Researcher: The target is a chemotaxis phosphatase CheX-like domain-containing protein from Planctomycetales.

Target sequence: MTDKAVLPNAQHVNRIVVGLFGDEAIARANPKPVEFGPNTVVVKYADDNSQVQRLVVCDVAFANNAGAALTMISPGVVADAIKANDVPDNILDNFREVMNIFVNIFQDTGHGHLVLGGIDLPTKEKDESTAKALAEPVGRADFEVVVPRYGTGRITLLAC

Starting minibinder: SAFEETVKEFMKLLRSLTRIPNKVKKGEGRKLWNEIFMEVVKEMRKVMEEHQKEEEEEEEEEQ

A model of the two together, with the target as the first chain:
Amino acid sequence: MTDKAVLPNAQHVNRIVVGLFGDEAIARANPKPVEFGPNTVVVKYADDNSQVQRLVVCDVAFANNAGAALTMISPGVVADAIKANDVPDNILDNFREVMNIFVNIFQDTGHGHLVLGGIDLPTKEKDESTAKALAEPVGRADFEVVVPRYGTGRITLLAC
Amino acid sequence: SAFEETVKEFMKLLRSLTRIPNKVKKGEGRKLWNEIFMEVVKEMRKVMEEHQKEEEEEEEEEQ
């Protein structure tokens, strides 16, 4: 058994997405990886030694949809933010709380307790370890996530 | 408004759960923490959906 091979499947991801966003929310596997574009948000999860072990890499659509859903921020505000390639501060604060629980998809992956270590917006220059993990992950699983009322975004789970 | 204050209180509760020390959120404590956090999220969603429904009803009456 290796840590590298243990990533959640679509059923596991769907369960947490339904819990967060309601029964109509959907997570489904995407069998073909897509390139990370200029609209990429990187969520970092670190162990007790502050070493990043898992990433959730998503587009600005998912970040805005998920954050807005937490407090029902207007879909119009979300649409404008996505068009601007931005995650406004109020939505980002909400998204951070979503991602504090979203780490649970990595339970039982062999790294013990993981905590949210940071969120890199599209404009942030990636540090060396993050850039390496994005380029050379030891495991990868891609999903589309439909957040009711808001729309479809993308997430990619990476093992480092 | 009462709605805005309710949302503010829910977010304060979520943030207080996040601030619980990591050593408490391990093993069985992690499972309990997860359950409580998700229950708060579910209650927030109920309140949000009820508020949205009330706004829609008020708009219909103004016509």

All structures and binding effects here are model predictions, so experiments might show otherwise.

If we changed binder serine 16 to lysine and lysine 25 to arginine, would binding suffer?

Modeller: Yes, predicted binding suffers. Neither new side chain engages the target firmly, and binder Gln52 loses its hydrogen bond to target Arg149. The starting design remains the parent sequence.

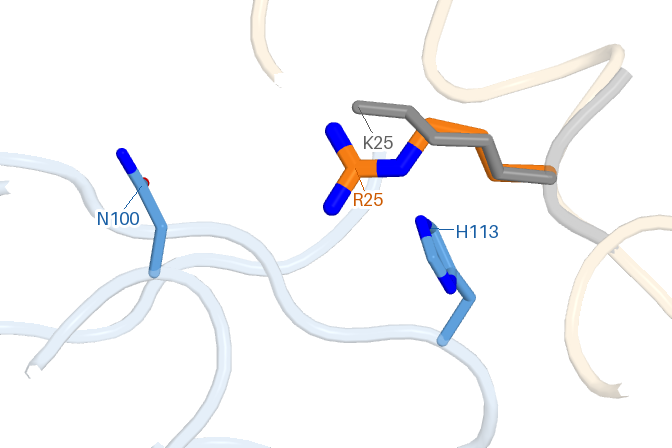
Lysine 25 to arginine near target Asn100 and His113, with the old side chain gray, the new orange and target residues blue. These views use one predicted model apiece and draw its polar contacts as dashes; the text follows the consensus of the predictions, so the two can differ.

Researcher: What's the verdict on leucine 14 to lysine, arginine 15 to isoleucine, valine 41 to isoleucine and methionine 48 to valine?

Modeller: Unfavourable, with far weaker predicted binding and no reliable pose. The old Leu14, Val41 and Met48 cover target Leu70, Thr71 and Met72, a largely nonpolar patch that may resist charge or reshaping.

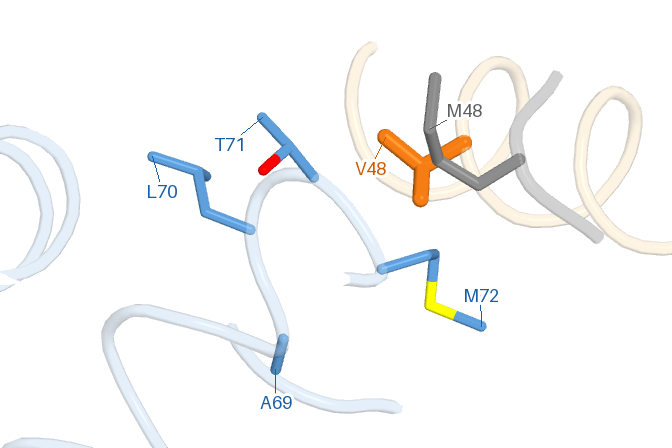
Methionine 48 to valine beside target Leu70, Thr71 and Met72.

Researcher: Does changing proline 21 to phenylalanine and methionine 38 to phenylalanine strengthen binding?

Modeller: Yes, modelled binding strengthens, and both substitutions carry forward. Phe38 retains contact with target Gly19, Leu20 and Ile101 and adds Ile16, perhaps filling that hydrophobic surface better. Phe21 has no stable contact, though removing proline may steady the first helix.

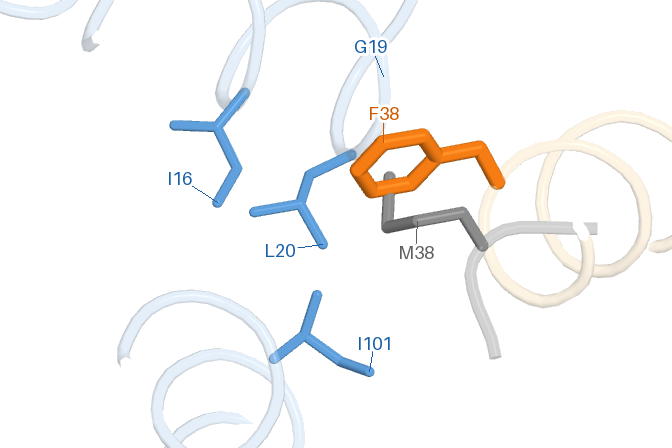
Methionine 38 to phenylalanine among target Ile16, Gly19, Leu20 and Ile101.

Researcher: Would binding suffer with leucine 14 to isoleucine, arginine 15 to histidine, glycine 27 to phenylalanine and glutamate 49 to aspartate?

Modeller: No, it is predicted to hold steady. Ile14 and His15 engage target Glu97, but binder Phe37 loses contact with target Leu70 and Glu97, possibly offsetting the gains. The parent sequence stays.

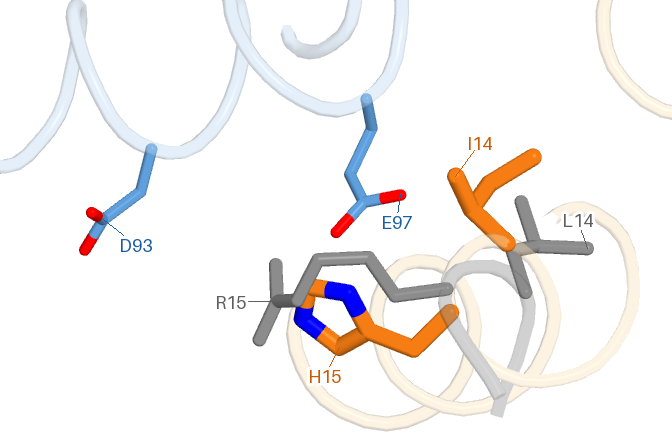
Arginine 15 to histidine and leucine 14 to isoleucine near target Asp93 and Glu97.

Researcher: What's the verdict on lysine 26 to asparagine and lysine 31 to proline?

Modeller: Unfavourable, with much weaker computed binding. Neither lysine has a firm contact to lose, but proline may distort the second helix, where neighbouring Arg30 loses its hydrogen bond to target Leu114's backbone.

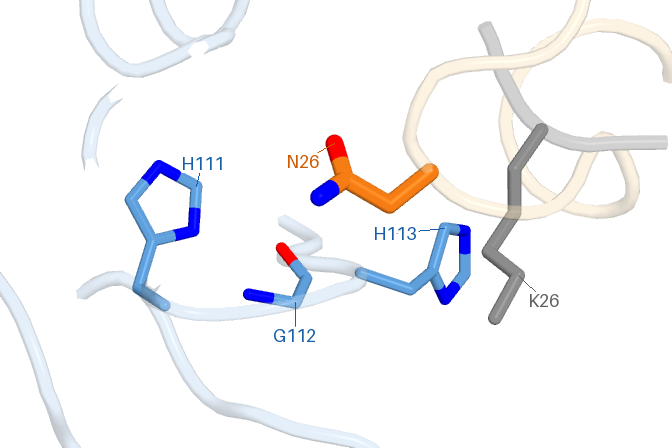
Lysine 26 to asparagine near target His111, Gly112 and His113.

Researcher: Do arginine 30 to asparagine, phenylalanine 37 to leucine, phenylalanine 38 to tryptophan and methionine 48 to phenylalanine strengthen binding?

Modeller: No, predicted binding gets far weaker, and the mutant cannot be placed confidently. All four original residues contact the target from the second helix, so the blame cannot be assigned to one.

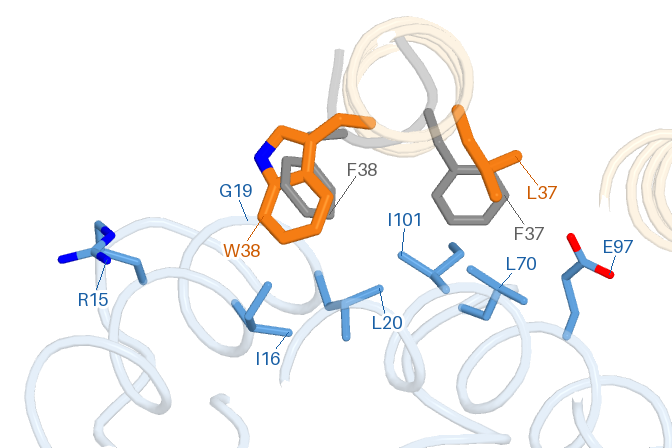
Phenylalanine 38 to tryptophan and phenylalanine 37 to leucine near target Leu20 and Ile101.

Researcher: If we changed methionine 48 to glutamine and glutamate 49 to lysine, would binding suffer?

Modeller: Yes, severely in the prediction, leaving no dependable pose. Met48 rests against target Thr71 and Met72, while Glu49 pairs with target Arg149. Glutamine probably weakens that packing, and lysine may repel the arginine.

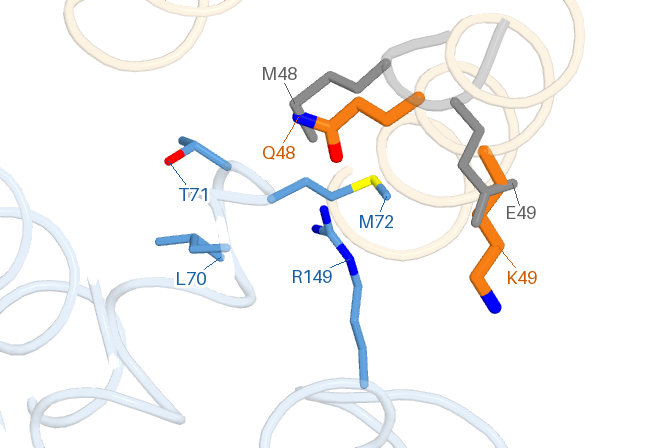
Methionine 48 to glutamine and glutamate 49 to lysine near target Met72 and Arg149.

Researcher: What's the verdict on lysine 23 to glutamine, glycine 27 to phenylalanine, lysine 31 to methionine and valine 41 to alanine?

Modeller: Unfavourable, with weaker modelled binding. Phe27 reaches target Gln107, but Ala41 only grazes target Leu70, where valine fits snugly. That lost packing may explain the decline.

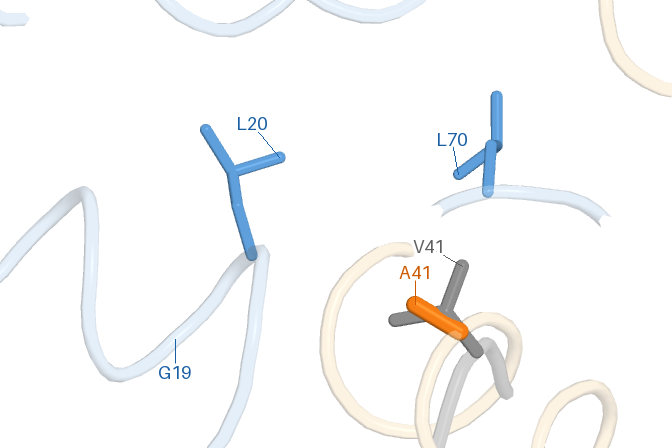
Valine 41 to alanine near target Gly19, Leu20 and Leu70.

Researcher: Do alanine 2 to proline and glutamine 52 to glutamate strengthen binding?

Modeller: Yes, predicted binding strengthens, and this mutant becomes the parent sequence. Glu52 forms a salt bridge with target Arg149, whereas glutamine merely brushes target Met72. Pro2 has no lasting contact, making charge pairing the likelier cause, though it isn't isolated.

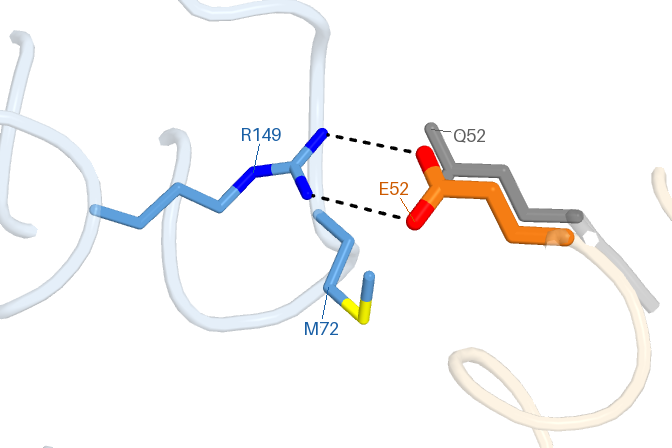
Glutamine 52 to glutamate near target Met72 and Arg149.

Researcher: Would binding suffer with phenylalanine 10 to tyrosine, valine 24 to serine, glycine 29 to glutamate and lysine 31 to asparagine?

Modeller: No, computed binding actually improves, and all four carry forward. Tyr10, with its added hydroxyl, hydrogen-bonds to target Leu70's backbone. Position 31 trades a salt bridge with target Asp108 for hydrogen bonds to target Asn104 and Gln107. Either could help, while Ser24 and Glu29 make little or no contact.

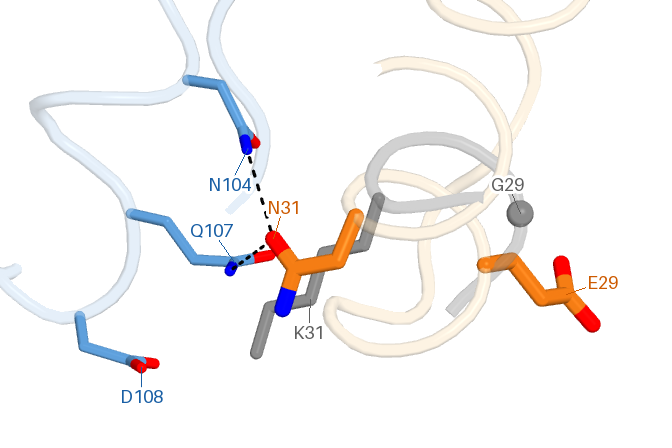
Lysine 31 to asparagine and glycine 29 to glutamate near target Asn104, Gln107 and Asp108.

Researcher: What's the verdict on lysine 25 to isoleucine and glycine 27 to valine?

Modeller: Neutral. Predicted binding is about the same, so the parent sequence stays. Position 25 still lies against target His113 but loses its salt bridge to target Asp48, suggesting that bridge is dispensable.

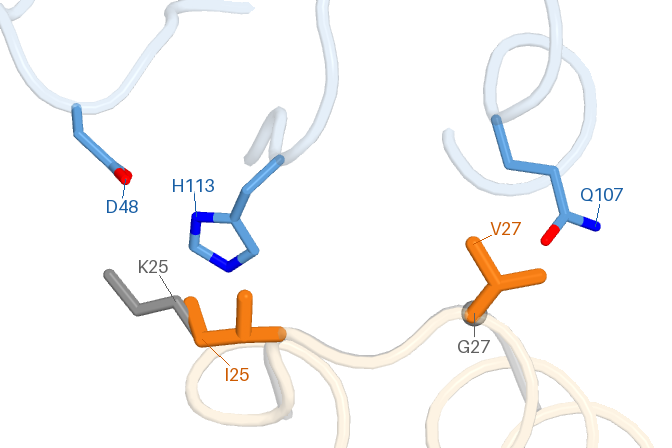
Lysine 25 to isoleucine and glycine 27 to valine near target Asp48, Gln107 and His113.

Researcher: Do arginine 15 to histidine, lysine 25 to glycine, asparagine 31 to threonine and phenylalanine 38 to glutamine strengthen binding?

Modeller: No, modelled binding gets weaker. Polar Gln38 gives up the ring's contacts with target Ile16 and Leu20, and Thr31 lacks asparagine's hydrogen bonds. Both losses plausibly matter.

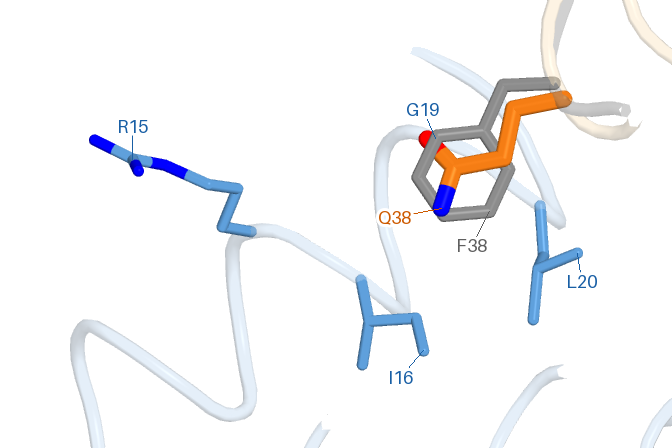
Phenylalanine 38 to glutamine near target Ile16, Gly19 and Leu20.

Researcher: If we changed phenylalanine 21 to isoleucine and phenylalanine 38 to methionine, would binding suffer?

Modeller: Yes, it is expected to suffer. In the parent sequence, Phe21 now sits against target Ile101, Val103 and Asn104, packing that isoleucine largely loses. Met38 also misses target Ile16, so both rings may supply useful reach.

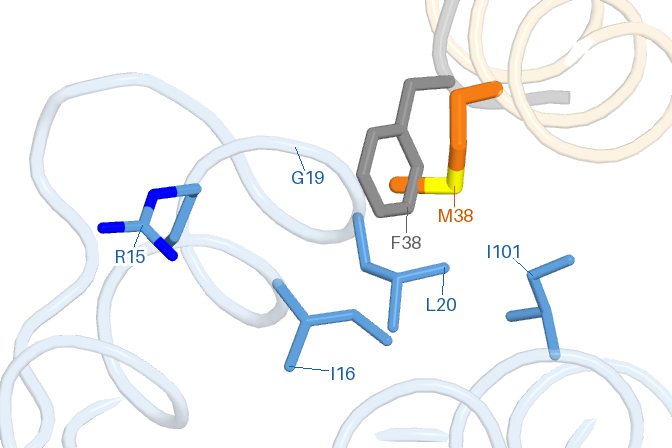
Phenylalanine 38 to methionine near target Ile16, Leu20 and Ile101.

Researcher: What's the verdict on arginine 30 to tryptophan, phenylalanine 37 to methionine, methionine 48 to phenylalanine and glutamate 52 to alanine?

Modeller: Unfavourable, with far weaker predicted binding. Arg30's hydrogen bonds to target His113 and Leu114 disappear, as do Phe37's contact with target Leu20 and Glu52's salt bridge. The new rings' packing apparently cannot compensate.

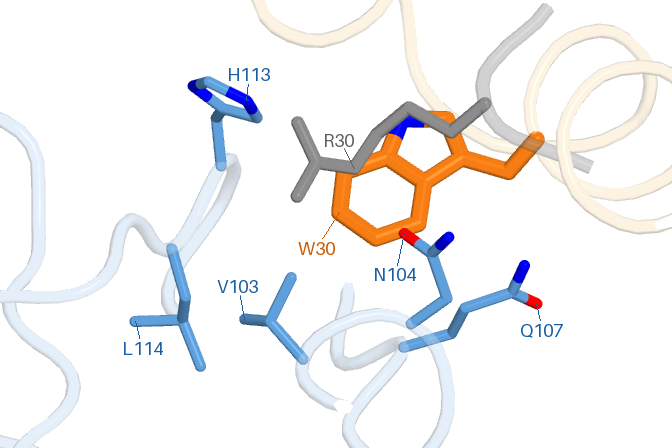
Arginine 30 to tryptophan near target Asn104, Gln107, His113 and Leu114.

Researcher: Do threonine 18 to leucine, serine 24 to leucine, glycine 27 to asparagine and phenylalanine 37 to arginine strengthen binding?

Modeller: No, computed binding falls sharply. Arg37 hydrogen-bonds to target Asn100's backbone but leaves target Leu20 and brings charge beside target Ile101, probably a poor trade. Leu18 also loses threonine's hydrogen bond to target Glu97.

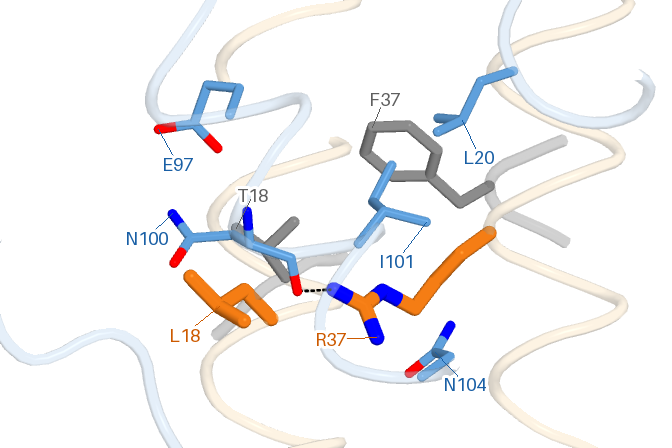
Phenylalanine 37 to arginine and threonine 18 to leucine near target Leu20, Glu97, Asn100 and Ile101.

Researcher: Would binding suffer with serine 16 to glutamate and threonine 18 to valine?

Modeller: No, predicted binding holds steady, and the parent sequence stays. Position 16 has no persistent contact. Val18 forfeits the hydrogen bond to target Glu97 but gains packing against target Ile101, perhaps an even exchange.

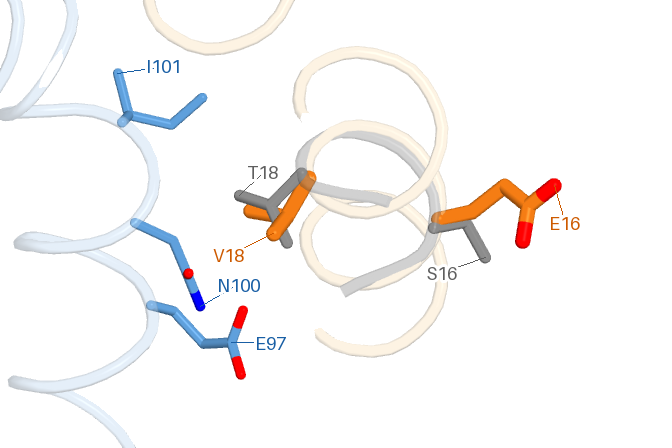
Threonine 18 to valine and serine 16 to glutamate near target Glu97, Asn100 and Ile101.

Researcher: Which design is best overall?

Modeller: The one carrying Pro2, Tyr10, Phe21, Ser24, Glu29, Asn31, Phe38 and Glu52. Its interface is confidently modelled, and its predicted binding is far better than the starting design's.

Final sequence: SPFEETVKEYMKLLRSLTRIFNKSKKGEERNLWNEIFFEVVKEMRKVMEEHEKEEEEEEEEEQ

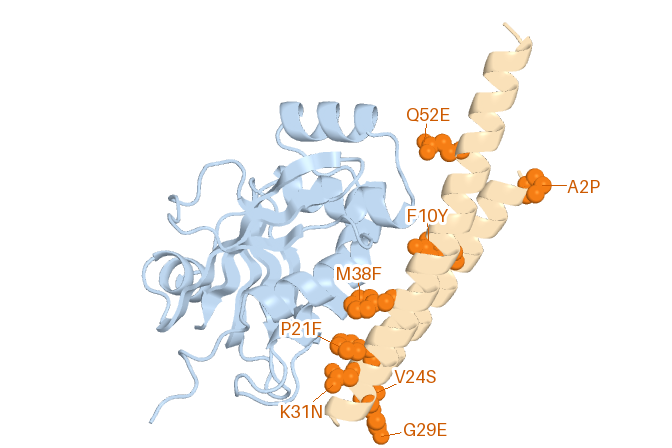
The final complex, with the target pale blue, the binder pale orange and side chains that differ from the start as orange spheres.

Researcher: What does this target want from a binder?

Modeller: The predictions favour a hydrophobic centre, though each position's role is inferred from grouped substitutions. Binder phenylalanines at 21, 37 and 38 cover the surface around target Ile16, Leu20 and Ile101. Nonpolar Met11, Leu14, Val41 and Met48 cover target Leu70 through Met72.

Around that centre, they favour matched polar groups: tyrosine at 10 for target Leu70's backbone, arginine at 30 for target His113 and Leu114, asparagine at 31 for target Asn104 and Gln107, and acidic residues at 49 and 52 near target Arg149.

Binder positions 18, 25 and 27 tolerate some variation. The predictions argue against charged or polar replacements in the centre, shrinking binder residues 21, 38 or 41, replacing Met48, proline within the second helix, and positive charge facing target Arg149.